The surface this binder covers combines a helical face with neighbouring loops. It offers greasy patches for packing, backbone groups that can hydrogen-bond, and positively charged arginines that call for negative partners. The target is a bacterial DUF433 domain-containing protein, and the binder is an antibody Fv, with a heavy chain (HC) and a light chain (LC). Everything here, structures and binding effects alike, is computed; none of these binders has been made or tested in a laboratory.

Target sequence: MTLSTTIYPYITANKTILGGVPIIEGTRISVRAIAGYYQMGMSVDEILAILSHLRPSQVLSALAYYFDHQQKIDQDLANASDAEFWKSQVLIYP
Starting binder: VH: QVQLVQSGAEVKKPGASVKVSCKASGYNFLLYAIHWVRQAPGQGLEWMGETLLLDGATTYNEKFKGKATMTRDTSTSTAYMELSSLRSEDTAVYYCTIAIELKPLETYWGQGTLVTVSS VL: DIVMTQTPLSLSVTPGQPASISCRSSQSLYQGYGYTSLEWYLQKPGQSPKLLIYKVSNRASGVPDRFSGSGSGTGFTLKISRVEAEDVGVYYCFQDGHPSATFGGGTKLEIK

The two are predicted to dock like this:
Amino acid sequence: MTLSTTIYPYITANKTILGGVPIIEGTRISVRAIAGYYQMGMSVDEILAILSHLRPSQVLSALAYYFDHQQKIDQDLANASDAEFWKSQVLIYP
Amino acid sequence: QVQLVQSGAEVKKPGASVKVSCKASGYNFLLYAIHWVRQAPGQGLEWMGETLLLDGATTYNEKFKGKATMTRDTSTSTAYMELSSLRSEDTAVYYCTIAIELKPLETYWGQGTLVTVSS
Amino acid sequence: DIVMTQTPLSLSVTPGQPASISCRSSQSLYQGYGYTSLEWYLQKPGQSPKLLIYKVSNRASGVPDRFSGSGSGTGFTLKISRVEAEDVGVYYCFQDGHPSATFGGGTKLEIK
Repeated sequence: MTLSTTIYPYITANKTILGGVPIIEGTRISVRAIAGYYQMGMSVDEILAILSHLRPSQVLSALAYYFDHQQKIDQDLANASDAEFWKSQVLIYP
Repeated sequence: QVQLVQSGAEVKKPGASVKVSCKASGYNFLLYAIHWVRQAPGQGLEWMGETLLLDGATTYNEKFKGKATMTRDTSTSTAYMELSSLRSEDTAVYYCTIAIELKPLETYWGQGTLVTVSS
Repeated sequence: DIVMTQTPLSLSVTPGQPASISCRSSQSLYQGYGYTSLEWYLQKPGQSPKLLIYKVSNRASGVPDRFSGSGSGTGFTLKISRVEAEDVGVYYCFQDGHPSATFGGGTKLEIK
């Protein structure tokens, strides 16, 4: 069995997908990607518009995971992203 | 108007490497993964992998792990696929493609890059 | 990996007649939450592939209504109600599941 997701429904990790980062179960969509879209200032509805195979509950669970692991995931985004580009795209979403 | 423009055809000897580029235009499409697809002469389509331009996250078809390396440069909106240790069976047209949900789903394909490996 | 098997490998159709192409997956393509990532592409001679159908049955932009898709689970069908000369090419089904995506082997459609 994959990692238990009782606290964060729909969130799992699989070593064969993106090296085992947290993903939305049944997809290749990582929590990190959802966090990145959120940091760009996208609402849940806007994220769902570009990832139309997802449901609101999946996106919200990914964001819940992100907020509980914010320092780690922010670092992962910074390490993986072009720092100059990322700075120009970041909007802080209240 | 999204466009994917690929680098030109390449002729290589076995053992060499090649780097194919795919420049996206139509601005701000870092939200979606760019996929790489190959088609050997007279053969069907084969999915090679994908890269999300946002963070460079890449998923490879297991068949191409170690053979292909997919990267991107966000400042130029360009995805890259490098093939190493080329063999004659790597001769193919290589496509980049992106799918964008605009209701309906829209797909955009590069024009294809022919890589020929011959001794 | 999910193997996508298309039948027939080729077909020759008189213009105006219907055509049907099957695609079978080695395991269910249902990915939960009502989603099935099954697409159909047409590659005309000398061209890049073009999307015809996505999510099993939705026509892509500009695709005539004579094209329709159906199916669920492991079996999927593309139908062309009245084949036209412009429909010549190779048809591929495609699944975009994890850990990787796969194309079917292709079905060549010719006009007789």

Residues are numbered sequentially along each chain. In the starting model, HC Leu31 and HC Leu54 lie against the target's helices, around Ala33, Gly36, Tyr37 and Met40. HC Glu50 and LC Asp96 both form salt bridges with target Arg28, while HC Asp55 forms one with target Arg32. LC His98 sits by the loop residues Ile17 and Gly26.

Each trial below mutates the template, meaning the best design so far. A mutation enters the template only if the result is predicted to bind better. Try answering each question before reading on.

Characterise the effect of LC H98V on binding to the target.

Prediction: Binding improves, and Val98 joins the template. This residue is in CDR-L3. His98 packs against target Ile17 and Gly26; Val98 keeps both contacts and adds Thr27. A plausible reason is that a nonpolar side chain suits Ile17 better than a polar imidazole does.

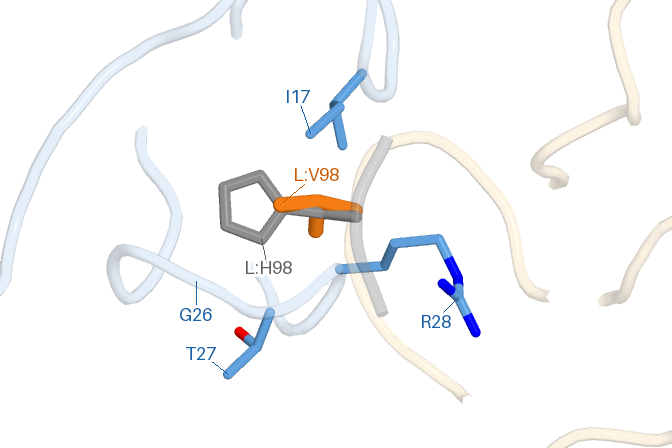
LC H98V, with the old side chain in gray, the new one in orange and target residues Ile17, Gly26, Thr27 and Arg28 in blue. Dashes in these pictures mark polar contacts in a single prediction; the text counts only contacts that most of the models share.

Rate HC G56Y as positive, negative, or null for affinity.

Prediction: Negative, most likely, so the template keeps Gly56. This CDR-H2 glycine has no steady contact with the target, and the tyrosine that replaces it only grazes target Ala80. New hydrogen bonds appear elsewhere, from HC Asp55 to target Ser30 and from LC Tyr33 to target Glu25 and Arg55, yet the prediction still falls. Perhaps a bulky aromatic gains too little here to repay its size, but the contacts do not settle the matter.

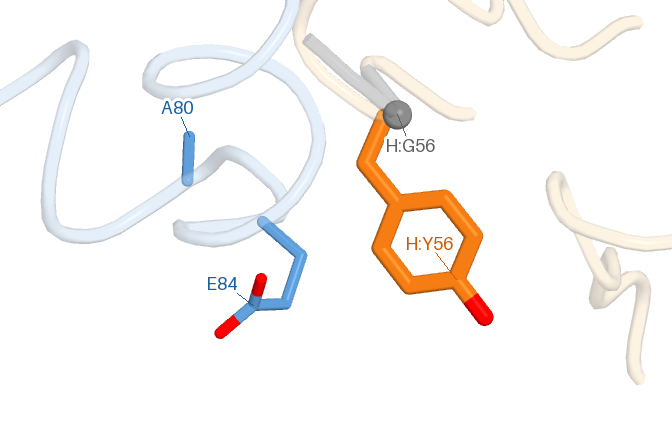
HC G56Y beside target residues Ala80 and Glu84.

Is it true that HC L54I would leave binding to the target unaffected?

Prediction: No, binding would rise, and Ile54 enters the template. Leu54, in CDR-H2, packs on target Ala33, Gly36 and Tyr37. Ile54 holds all three, reaches Met40, and makes a hydrogen bond from its own backbone to target Ser81. HC Asp55 also now packs on Arg32 as well as pairing with its charge. The likely reason is that isoleucine stays greasy while its different shape fits this helical patch more fully.

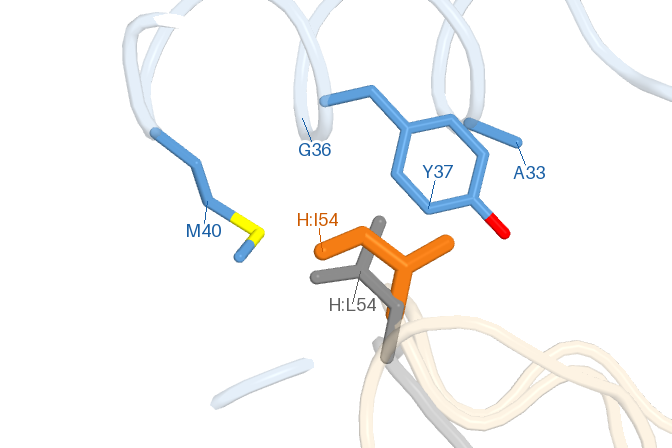
HC L54I against target residues Ala33, Gly36, Tyr37 and Met40.

We are deciding which designs to keep: should the HC L31D variant bind the target worse than the template?

Prediction: Yes, much worse, so Leu31 stays. In CDR-H1, Leu31 packs among target Tyr37, Met40, Met42 and Ile50, and its backbone hydrogen-bonds to Tyr37. The model of the aspartate variant is too uncertain for its contacts to be read. The probable problem is a negative charge placed in a largely nonpolar pocket that has no positive partner for it.

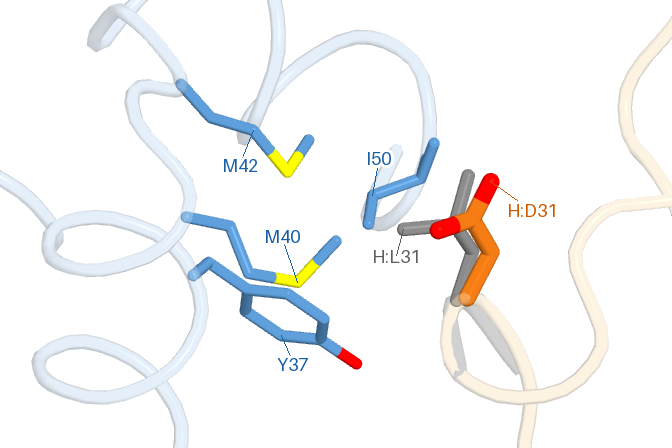
HC L31D, with the variant laid onto the earlier design's pose, near target residues Tyr37, Met40, Met42 and Ile50.

Characterise the effect of HC T59W on binding to the target.

Prediction: Binding is essentially unaltered, and the template keeps Thr59. This CDR-H2 threonine packs on target Arg28 alone. Trp59 covers Ile17, Leu18, Ile23 and Arg28, and its side chain hydrogen-bonds to the backbone of Arg28. Meanwhile, HC Ile54 loses its backbone hydrogen bond to Ser81 and LC Val98 loses its packing on Ile17. The gains and losses may roughly cancel.

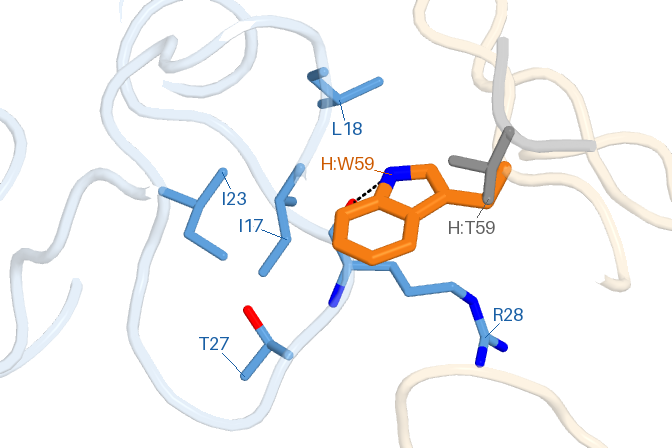
HC T59W near target residues Ile17, Leu18, Ile23, Thr27 and Arg28.

Rate LC Y35T as positive, negative, or null for affinity.

Prediction: Null, most likely; Tyr35 remains in the template. In CDR-L1, Tyr35 packs on target His53, whereas Thr35 makes only slight contact with it. Losing an aromatic ring at so little cost suggests that this contact contributes little to the predicted binding.

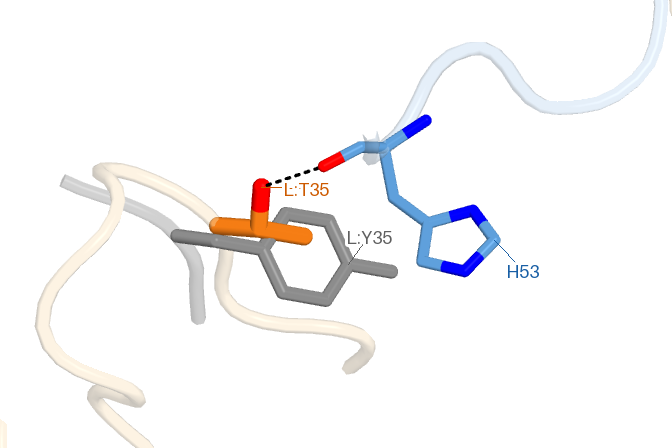
LC Y35T beside target residue His53.

Is it true that HC D55F would leave binding to the target unaffected?

Prediction: No, binding would drop sharply, and Asp55 is retained. This CDR-H2 aspartate forms a salt bridge with target Arg32, packs on it, and hydrogen-bonds to Ser30. The phenylalanine variant has no reliable modelled pose, so its own contacts are unknown. The likely cost is the loss of a negative charge facing an arginine, which an uncharged ring cannot replace.

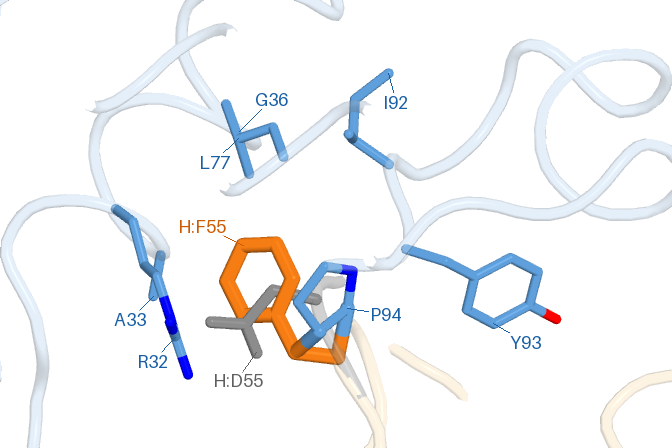
HC D55F and target residues Arg32, Ala33, Gly36, Leu77, Ile92, Tyr93 and Pro94.

Three CDR-L3 mutations come together: LC D96S, LC G97Y and LC S100N. Should this variant bind the target worse than the template?

Prediction: Yes, far worse, so the template is unchanged. Asp96 gives up its salt bridge with target Arg28, and Ser96 hydrogen-bonds to Ser52 instead. Gly97 loses a backbone hydrogen bond to Arg28, while Tyr97 just brushes His53. Asn100 has no steady contact. The whole binder also shifts, breaking the salt bridge between HC Glu50 and Arg28. Weaker charge pairing at Arg28 is a reasonable suspect, though the trial cannot divide the blame among the three.

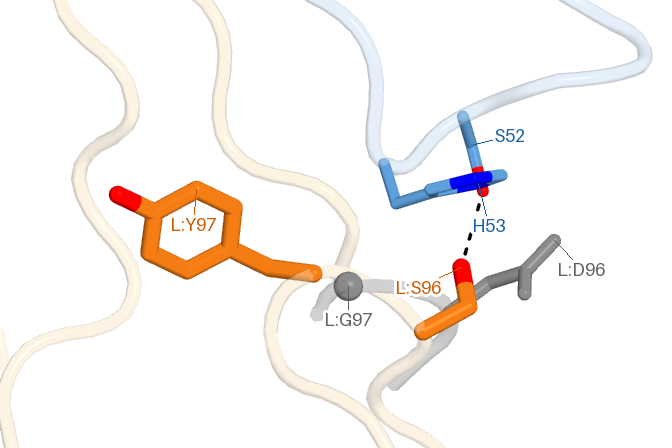
LC D96S and LC G97Y, with the old binder laid onto the new pose, near target residues Ser52 and His53.

Characterise the effect of HC I54F, HC D55L and LC Y33Q, made together, on binding to the target.

Prediction: Binding suffers badly, and none of the three is kept. The template has Ile54 on the helical patch, Asp55 paired with target Arg32, and LC Tyr33 packed on Arg55. No trustworthy pose emerges for the variant. Removing the charge at HC position 55 probably contributes, in line with D55F, but the shares of the other two mutations remain unknown.

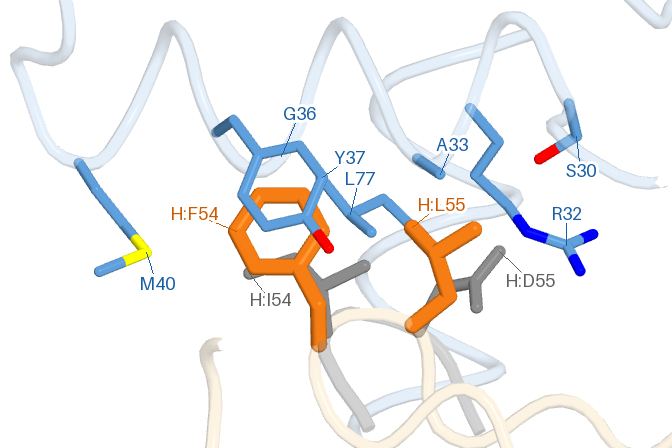
HC I54F and HC D55L, with the variant laid onto the earlier design's pose, near target residues Ser30, Arg32, Ala33, Gly36, Tyr37, Met40 and Leu77.

Rate the combination of HC D55S, HC E101A and LC Y35R as positive, negative, or null for affinity.

Prediction: Strongly negative, most likely; the template stands. Two acidic residues disappear: Asp55, with its salt bridge to target Arg32, and Glu101 in CDR-H3, which hydrogen-bonds to Ser52. Arg35 replaces the tyrosine beside His53. The variant's pose is too unsure to interpret. Serine is polar but uncharged, so it cannot restore the salt bridge, which may explain part of the fall.

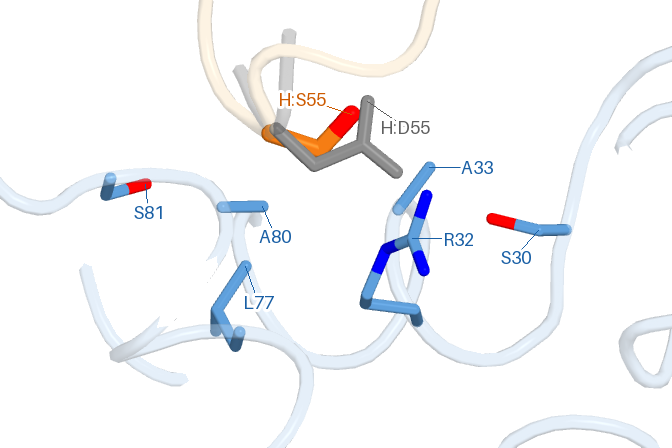
HC D55S, with the variant laid onto the earlier design's pose, near target residues Ser30, Arg32, Ala33, Leu77, Ala80 and Ser81.

Is it true that LC Y35S would leave binding to the target unaffected?

Prediction: Yes, essentially unaffected, and Tyr35 stays in the template. Like threonine before it, Ser35 has only a faint contact with target His53 where the tyrosine packed. Two small polar residues now give the same answer, which supports the inference that the aromatic ring adds little here.

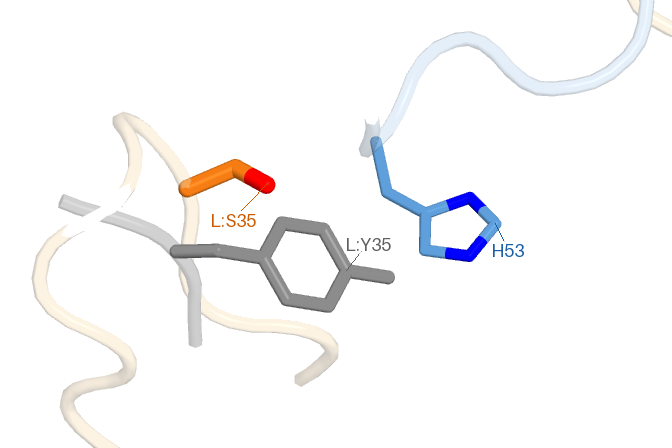
LC Y35S beside target residue His53.

Should the LC A101L variant bind the target worse than the template?

Prediction: Yes, worse, so Ala101 stays. Near the end of CDR-L3, Ala101 makes only marginal contact with target Arg28. Leu101 packs on that arginine, but its neighbours pay: LC Gly97 loses its backbone hydrogen bond to Arg28, and LC Val98 no longer packs on Ile17 or Gly26. The larger side chain probably crowds a loop that was already well placed.

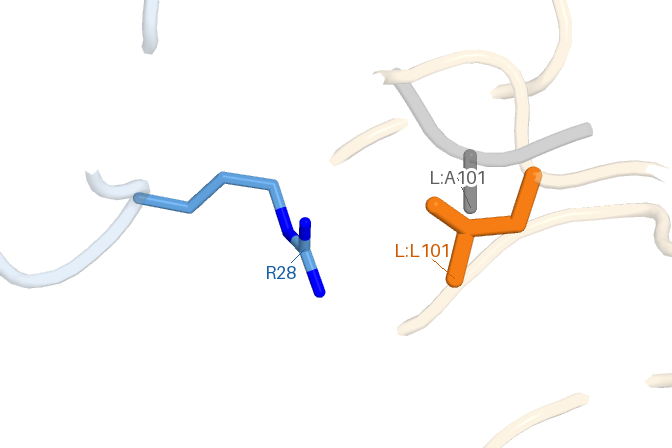
LC A101L beside target residue Arg28.

Characterise the effect of HC I54L, HC K103G and LC V98Y, made together, on binding to the target.

Prediction: Binding suffers greatly, and the template is unchanged. Leu54 keeps Ala33, Gly36 and Tyr37 but loses Met40 and the backbone hydrogen bond to Ser81. Position 103, in CDR-H3, has no steady target contact before or after. Tyr98 actually gains, adding Ile23 and a hydrogen bond to Asn14. These modest changes do not account for so large a drop, and no single mutation can be blamed.

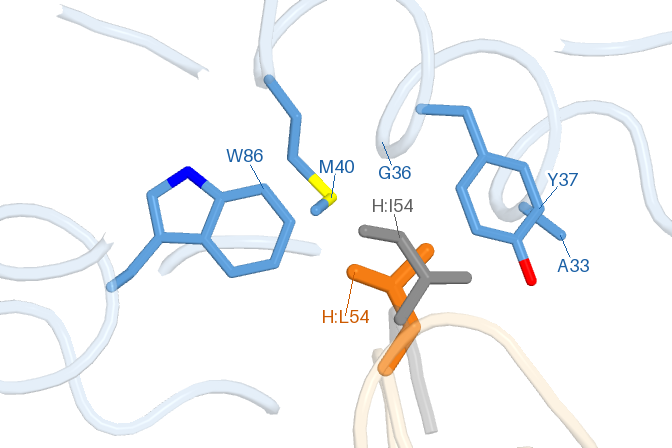
HC I54L near target residues Ala33, Gly36, Tyr37, Met40 and Trp86.

Rate the combination of HC L52P, HC D55L and LC Y33V as positive, negative, or null for affinity.

Prediction: Strongly negative, most likely, so nothing is carried forward. In the template, Leu52 lightly touches target Ile29, Ala33 and Tyr37, Asp55 pairs with Arg32, and LC Tyr33 packs on Arg55. The variant's placement cannot be modelled with confidence. Leucine at position 55 again removes the negative charge, a likely contributor, while the effects of Pro52 and Val33 cannot be separated.

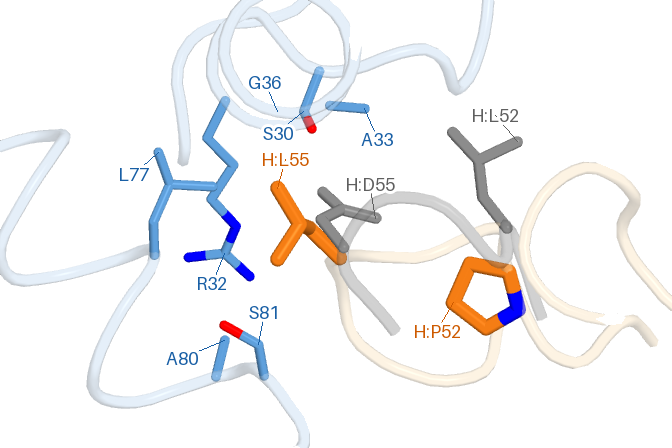
HC D55L and HC L52P near target residues Ser30, Arg32, Ala33, Gly36, Leu77, Ala80 and Ser81.

Is it true that HC L52Y, HC T59W and LC V98Y, made together, would leave binding to the target unaffected?

Prediction: No, binding would rise, and all three enter the template. Tyr52 packs on target Arg28 and Ile29, which Leu52 hardly used. Trp59 spreads over Ile17, Leu18, Ile23 and Arg28, with a side-chain hydrogen bond to the backbone of Arg28. Tyr98 trades Ile17 for Ile23 while keeping Gly26 and Thr27. HC Ile54 loses its backbone hydrogen bond to Ser81. Three aromatics around Arg28 and its greasy neighbours may work jointly; T59W alone was neutral, and the trial credits no single mutation.

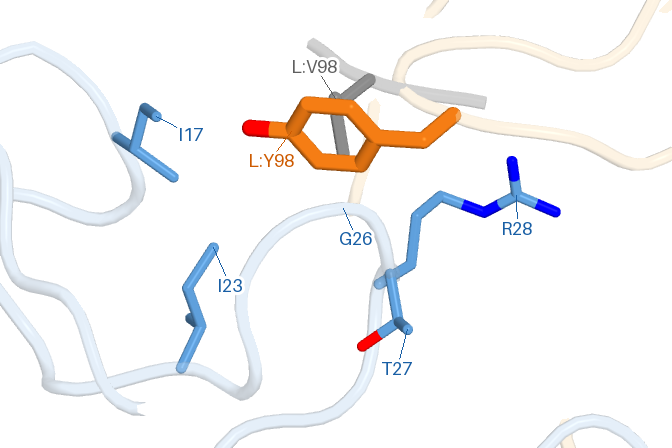
LC V98Y near target residues Ile17, Ile23, Gly26, Thr27 and Arg28.

Should the HC Y52W variant bind the target worse than the template?

Prediction: No, about the same, so Tyr52 remains. Trp52 keeps the packing on target Arg28 and Ile29, adds Leu51, and hydrogen-bonds through its side chain to the backbone of Arg28. In exchange, HC Asp55 stops packing on Ala33. Either large aromatic seems able to serve here, with the extra contacts bringing no predicted gain.

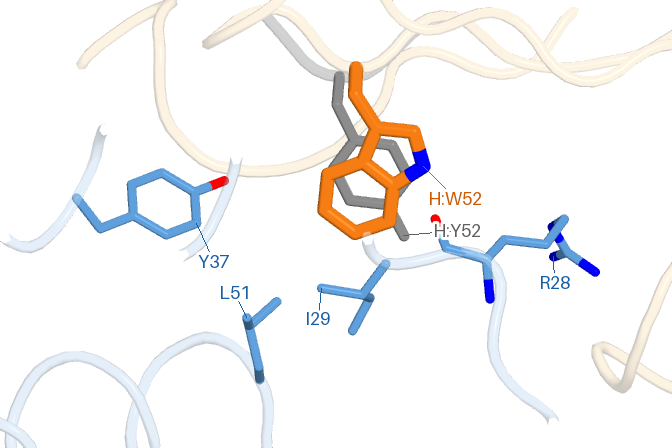
HC Y52W near target residues Arg28, Ile29, Tyr37 and Leu51.

The overall best is therefore the template with HC Tyr52, Ile54 and Trp59 and LC Tyr98, predicted to bind far better than the starting design.

Final binder: VH: QVQLVQSGAEVKKPGASVKVSCKASGYNFLLYAIHWVRQAPGQGLEWMGETYLIDGATWYNEKFKGKATMTRDTSTSTAYMELSSLRSEDTAVYYCTIAIELKPLETYWGQGTLVTVSS VL: DIVMTQTPLSLSVTPGQPASISCRSSQSLYQGYGYTSLEWYLQKPGQSPKLLIYKVSNRASGVPDRFSGSGSGTGFTLKISRVEAEDVGVYYCFQDGYPSATFGGGTKLEIK

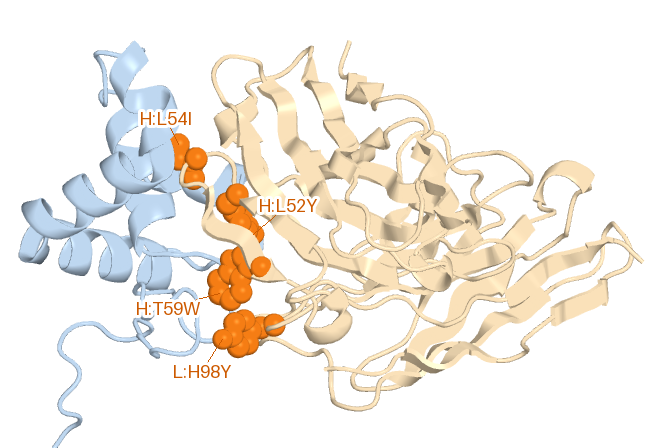
The whole final complex, with the target in pale blue, the binder in pale orange and the side chains that differ from the start as orange spheres.

What does this target want from a binder? The predictions favor a negative charge at HC position 55, facing target Arg32: phenylalanine alone was very costly there, and leucine and serine failed in combinations. They favor a greasy residue at HC position 31, not a charged one, and isoleucine over leucine at HC position 54. Around target Arg28, HC Glu50 and LC Asp96 supply charge, while aromatics at HC positions 52 and 59 and LC position 98 pack nearby; that trio is supported as a set, not one by one. At LC position 98, valine also beat histidine. Small residues look preferable at HC position 56 and LC position 101, where bulk hurt. LC position 35 tolerates serine or threonine, so it is a poor place to seek gains. Replacing LC Asp96 and Gly97 is best avoided, though they were only tested together.